# Designing a minibinder for an HK97 gp10 family phage protein

The target is an HK97 gp10 family phage protein from unclassified Betaproteobacteria.

Target sequence: MINFEEKRAAAAAHIRRTVDEVLKVAQSARASAMVAGGSKPHVSISKQVSDLNDAYFRAMLSGIEFATRGHFDHGRESYGFTEWILRGRLVDVTVRAKQGDPG

Starting binder sequence: SPSIEDEVLLYAAWGRLAAIRTLRKEGGPRPELRQFADPAIPILERLVRRGNPEAREILEEIRRELAAAR

Folding the sequences together gives this model.
């Protein structure tokens, strides 16, 4: 027997676990991350890279796509960074790759 | 049969394996692969103890990638 309260609790737990995994993947990749509240969470991730083909960076994107069952768009360039957006069913993720020397 | 929560954990673990494979293909050394692997291992071990064959497959593949790394 399934009721609406059990379905709602399962959905909330699913969202929380997805957010937690996205944060942990960002940690594994040594990226900074923050979460905005709301019924659909948004995770903002930032990492400084010298090359967008950096294996750590690409590994992070791959991990997030699997964890969310989503796909990042192909990026949008801006002044000093490139931004990818994944609009998932449960969670949105924005990744910003900051390009340039840290010094 | 796996619960919805177990399926979410399995998707996360497949993501870890995908990240590890990407990193090793580019020459990433074992300590860097462990950054992606270590958080998944205890979760996978728990799922294996609960009889999940897919978790065992992922865990074996992660261990193989770690063993092959520099």
């Amino acid at each position: 027997m399934i009721n609406f309260e059990e379905k709602r609790a399962a959905a909330a737990a699913h969202i929380r676990r997805t957010v937690d995994e996205v944060l942990k993947v960002a940690q594994s990749a040594r990226a900074s991350a923050m979460v905005a509240g709301g019924s659909k969470p948004h995770v903002s991730i930032s990492k400084q890279v010298s090359d967008l083909n950096d294996a750590y960076f690409r590994a992070m994107l791959s991990g997030i796509e699997f964890a969310t069952r989503g796909h990042f768009d192909h990026g949008r360039e801006s002044y000093g960074f490139t931004e990818w957006i994944l609009r998932g069913r449960l969670v949105d993720v924005t990744v910003r790759a900051k390009q340039g020397d840290p010094g | 049969s796996p619960s919805i929560e177990d399926e979410v954990l399995l998707y996360a673990a497949w993501g870890r394996l995908a990240a590890i494979r990407t990193l090793r293909k580019e020459g990433g050394p074992r300590p860097e692969l462990r950054q992606f692997a270590d958080p998944a291992i205890p979760i996978l071990e728990r799922l294996v103890r609960r009889g999940n064959p897919e978790a065992r497959e992922i865990l074996e593949e992660i261990r193989r990638e770690l063993a092959a790394a520099r």

All structures and binding outcomes here are computed predictions, not experimental measurements.

## Helices 1 and 2 of the binder

The first candidate is G15V, in helix 1 of the binder. The model cannot place the starting design reliably on the target, so G15 has no known partners. The candidate is predicted to bind more weakly than the start. Valine adds a branched side chain where there was none, but this complex is also too uncertain to show why it loses.

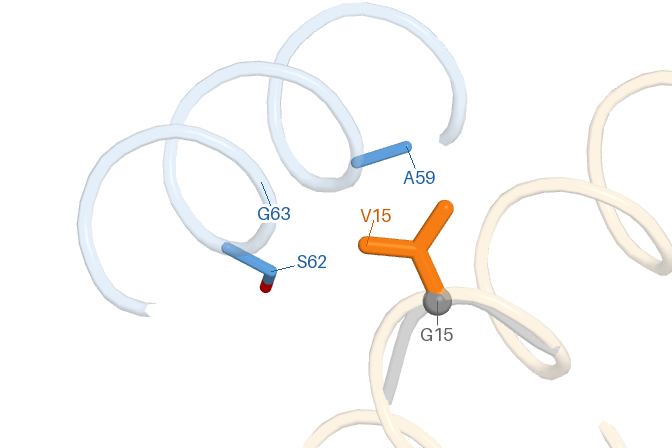
G15V near target A59, S62 and G63, with the old binder laid onto the new pose, the old residue in gray, the new one in orange and the target's residues in blue. The close-ups each come from a single predicted structure, whose polar contacts are dashed; some don't hold up in repeat predictions, and the text doesn't count them.

V8N replaces a hydrophobic residue on the same helix, again without assignable contacts, with a polar amide. Predicted binding is about unchanged. The binding mode stays unresolved, and the start remains the best design so far.

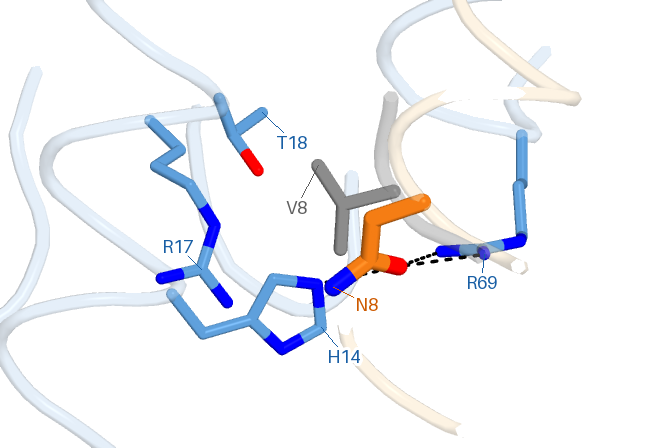
V8N with target H14, R17, T18 and R69.

Near the binder's N-terminus, I4R exchanges an isoleucine whose partners are unknown for a long, positive side chain. It underperforms the start in silico. No dependable placement emerges to explain the loss.

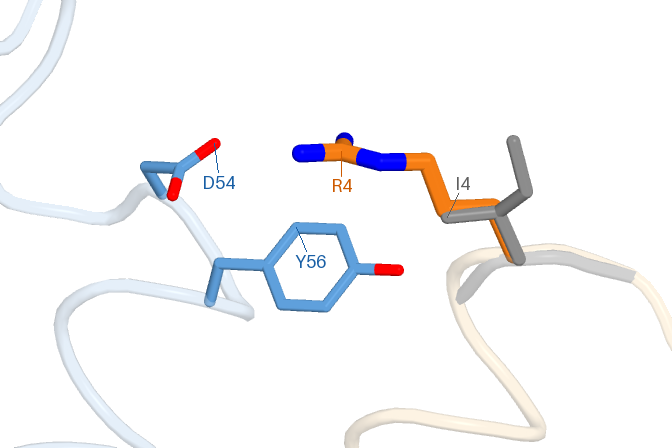
I4R near target D54 and Y56, with the old binder laid onto the new pose.

A19I enlarges a small helix 1 residue, also of uncertain surroundings. By the model, this candidate is less likely to bind. The added hydrophobic surface does not settle the binder onto a site.

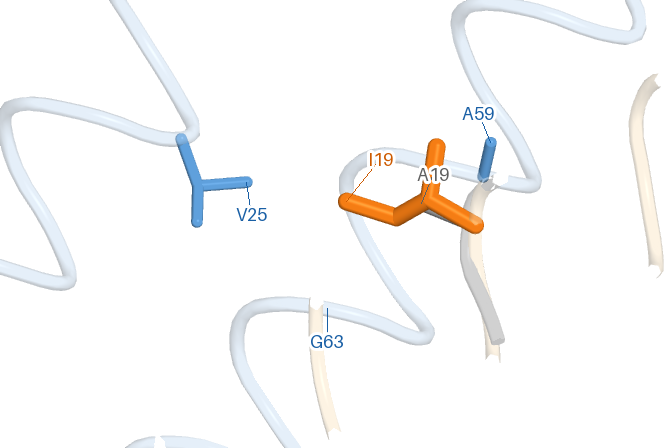
A19I with target V25, A59 and G63.

G15E returns to the binder's glycine, this time with a negative charge. The prediction is for weaker binding than the start. With the complex still undefined, the effects of size and charge cannot be separated.

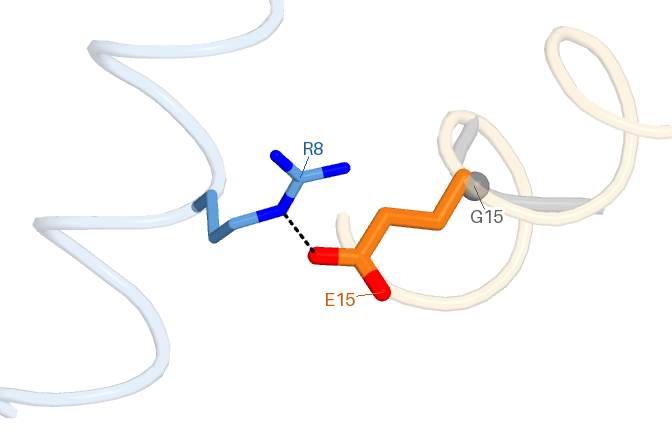
G15E near target R8, with the old binder laid onto the new pose.

In binder helix 2, F36Y adds a hydroxyl to a ring with no established contacts. The candidate underperforms in silico, and there is no trustworthy structure in which to look for the cause.

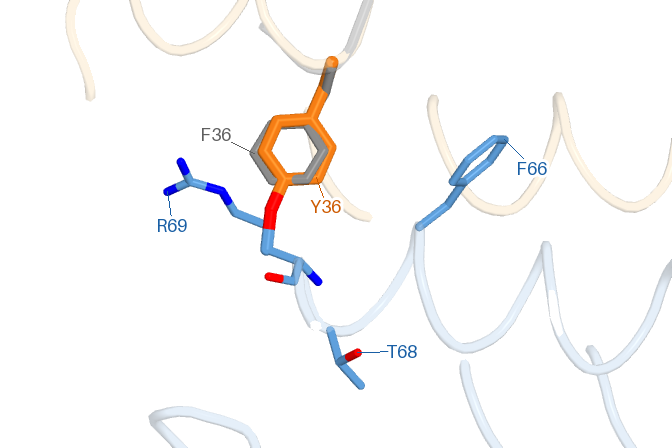
F36Y near target F66, T68 and R69, with the old binder laid onto the new pose.

R16F trades a charged helix 1 residue, partners unknown, for an aromatic one. It comes out roughly level with the start in silico. Its position on the target remains uncertain, and the swap is not kept.

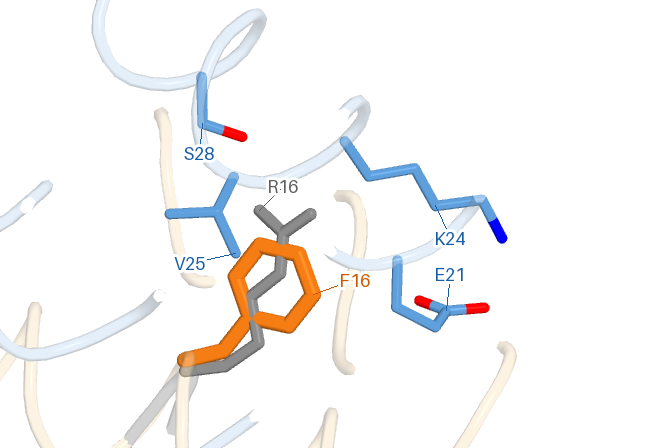
R16F with target E21, K24, V25 and S28.

R16L puts an aliphatic side chain in place of the same arginine. This version is predicted to bind more weakly than the start, again without a clear binding mode. Both phenylalanine and leucine remove the charge, so that alone cannot account for the drop.

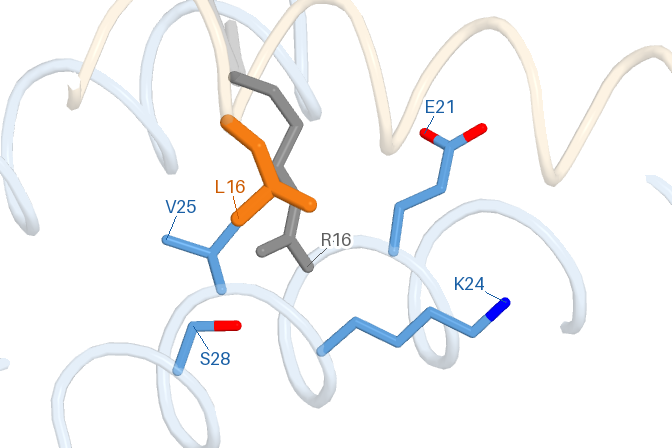
R16L with target E21, K24, V25 and S28.

A19V enlarges the binder's A19 by less than isoleucine does. The model rates it less likely to bind than the start. Its contacts are unresolved, though both swaps here branch at the beta carbon, a shape that helices generally accept less readily than alanine.

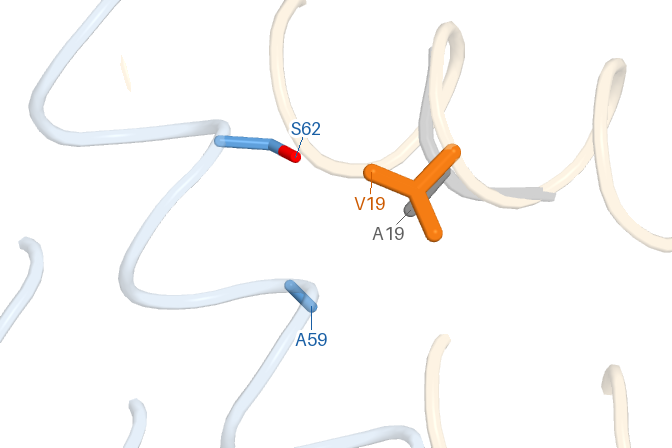
A19V near target A59 and S62, with the old binder laid onto the new pose.

G15K tries a positive charge at the binder's glycine. It underperforms the start in silico and finds no reliable site. Hydrophobic, acidic and basic replacements all lose, which suggests that having a side chain here is itself the problem.

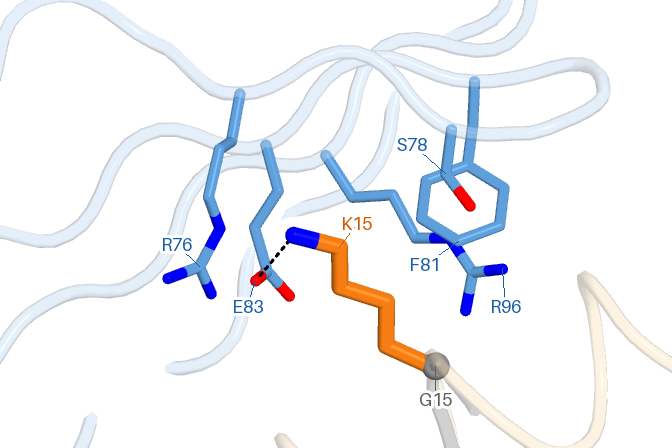
G15K near target R76, S78, F81, E83 and R96, with the old binder laid onto the new pose.

F36M replaces the helix 2 ring, still without known partners, with a flexible hydrophobic chain. Binding is predicted to be weaker. The uncertain complex offers no explanation, and the start is still the best design so far.

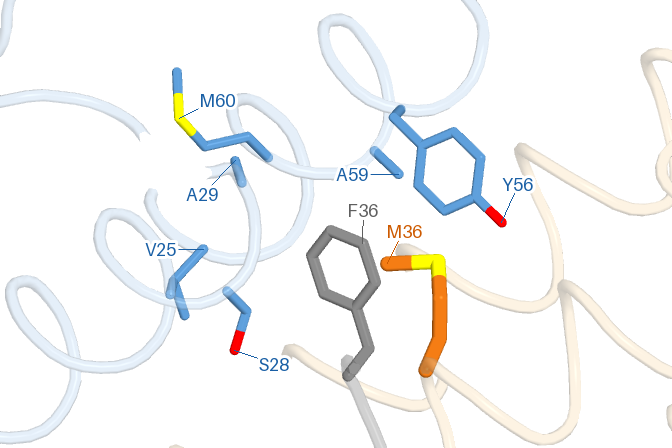
F36M with target V25, S28, A29, Y56, A59 and M60.

## The central turns of binder helix 1

Y11D exchanges a large aromatic residue with no assignable contacts for a short acidic one. The candidate is far more likely to bind, by the model, and becomes the best design so far. The binder now takes a defined position, with its D11 forming a salt bridge to R69 in a target loop. Pairing a carboxylate with this arginine probably helps fix where helix 1 lies.

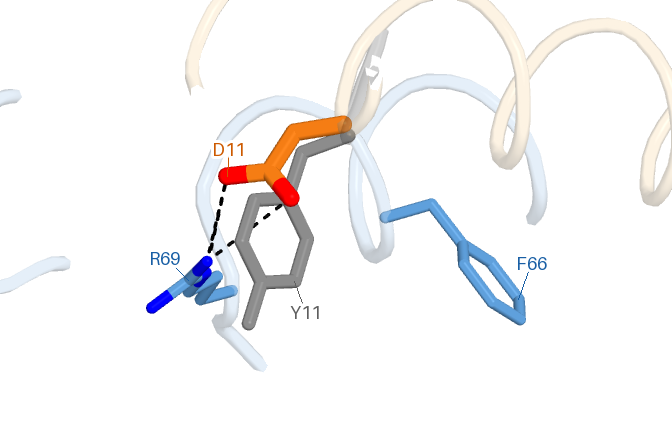
Y11D with target F66 and R69.

On the Y11D design, T22I changes a threonine that rests against target R58 and A59. It is predicted to bind much more tightly and is carried forward. Binder I22 keeps the same neighbors, while farther away binder E32 gains a hydrogen bond to target Y56. Isoleucine likely suits the methyl of A59 and the hydrocarbon stem of R58 better than a side chain bearing a hydroxyl.

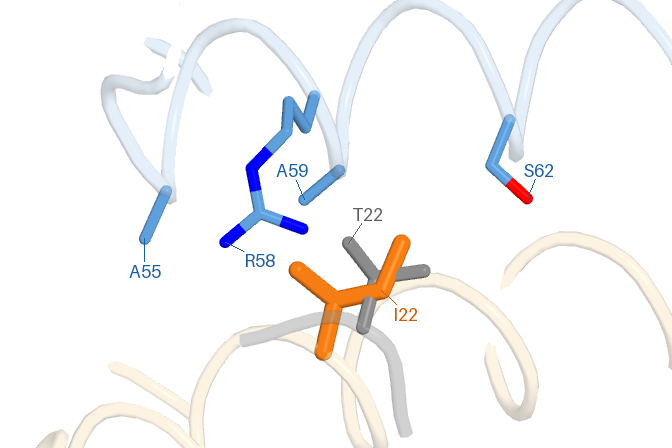
T22I with target A55, R58, A59 and S62.

G15T is made on the Y11D+T22I design, where the glycine only grazes target G63 and F66. It underperforms that design by a wide margin in silico. The model can no longer place the binder with confidence. The helices probably approach too closely here to admit a side chain, which would also fit the losses with valine, glutamate and lysine.

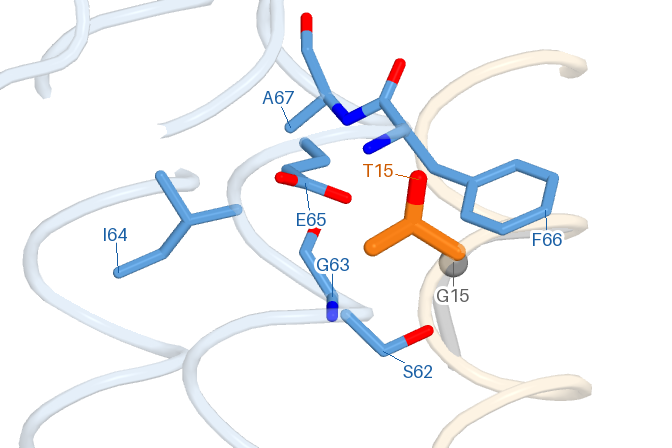
G15T near target S62, G63, F66 and A67, with the variant laid onto the earlier design's pose.

D11V puts a small hydrophobic residue in place of the aspartate that lies against target R69 and pairs with its charge. By the model, the candidate is much less likely to bind. The defined binding mode disappears. Valine is close to aspartate in size, so shortness alone seems insufficient here.

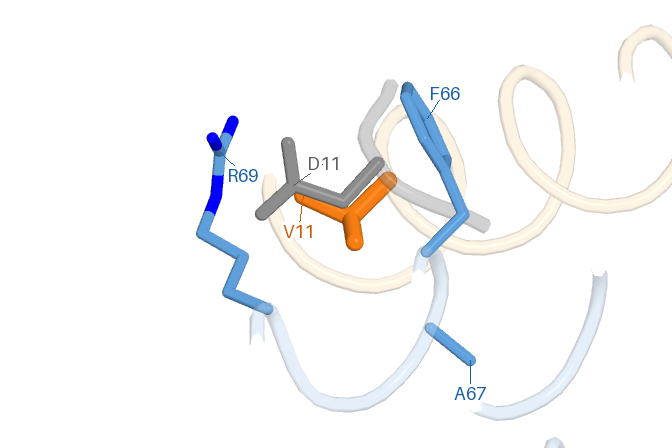
D11V with target F66, A67 and R69.

D11Y replaces that same salt-bridging aspartate with the original tyrosine, now with binder I22 present. Predicted binding is far weaker than for the best design so far. Binder Y11 still touches target R69 and hydrogen bonds to it, but a neutral hydroxyl apparently makes a poor substitute for an ion pair. Taken with valine, this points to negative charge as the useful feature, and D11 stays.

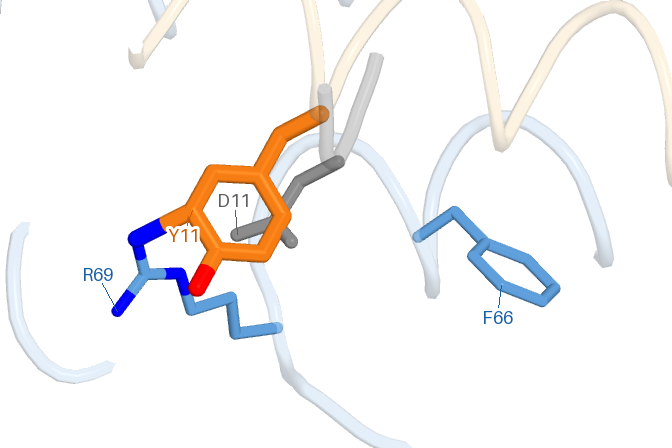
D11Y with target F66 and R69.

A18S adds a hydroxyl to a binder alanine that sits against target F66. It outperforms the Y11D+T22I design in silico and becomes the best design so far. Binder S18 retains the contact with F66 and adds a hydrogen bond to target S62. Serine is probably small enough to preserve the fit while reaching a polar partner that alanine's methyl cannot use.

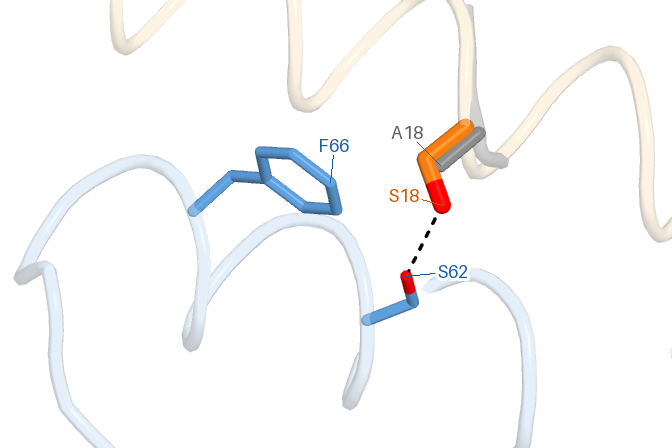
A18S with target S62 and F66.

## Binder helix 2 at target Y56

E32V changes a binder glutamate that leans on target Y56 and hydrogen bonds to it. The candidate is predicted to bind about as tightly as the best design so far, and is not kept. V32 still touches Y56, but without the hydrogen bond. Binder Q35 now contacts and hydrogen bonds to Y56, while binder R16 loses its salt bridge to target E21 and gains a hydrogen bond to the backbone of target K24. These gains and losses may roughly cancel.

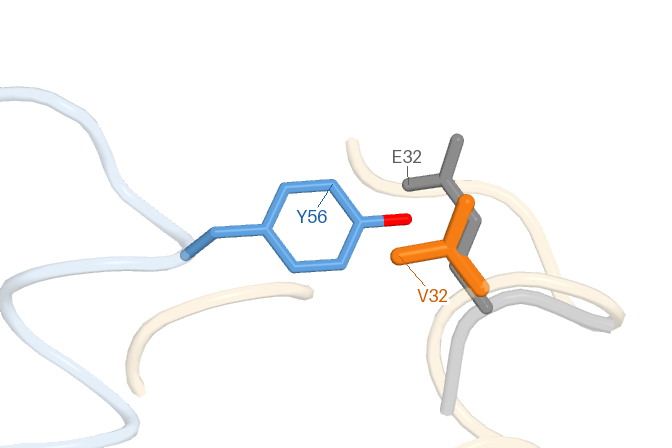
E32V with target Y56.

## What the target wants from a binder

The best design overall carries Y11D+A18S+T22I. It is predicted to bind far more tightly than the start, and the model is confident of its interface.

Final binder sequence: SPSIEDEVLLDAAWGRLSAIRILRKEGGPRPELRQFADPAIPILERLVRRGNPEAREILEEIRRELAAAR

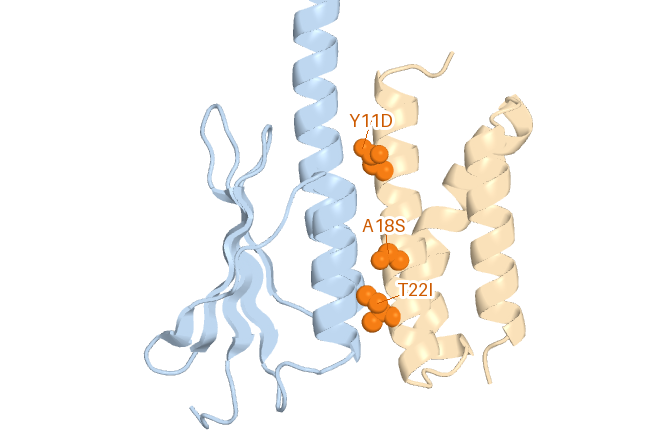
The whole final complex, with the target in pale blue, the binder in pale orange and the side chains that differ from the start as orange spheres.

The predictions favor a binder helix laid closely along the target helix that runs through A55 to F66. The clearest preferences are aspartate at binder position 11 to pair with target R69, glycine at 15 opposite target G63 and F66, serine at 18 to hydrogen bond with target S62, and hydrophobic isoleucine at 22 against target R58 and A59. They disfavor neutral valine or tyrosine at 11, and every side chain tried at 15.

Hydrophobic contacts extend this core in the final model. Binder W14 meets target F66, binder A19 meets target A59, and binder L23 covers target A55, Y56 and A59. Binder F36 lies against target S28, A29, Y56 and A59, and binder I4 and V8 reach target H14. The predictions favor keeping I4 over arginine, A19 over valine or isoleucine, and F36 over tyrosine or methionine, although those comparisons come from designs with no reliable placement.

Complementary charges complete the modelled interface, with binder E5, R16 and E26 pairing with target R17, E21 and R58, respectively. None is shown to be essential: E5 and E26 are untested, and the R16 swaps come before the binder has a defined site. Position 32 appears more forgiving than the core, accepting either glutamate or valine against target Y56.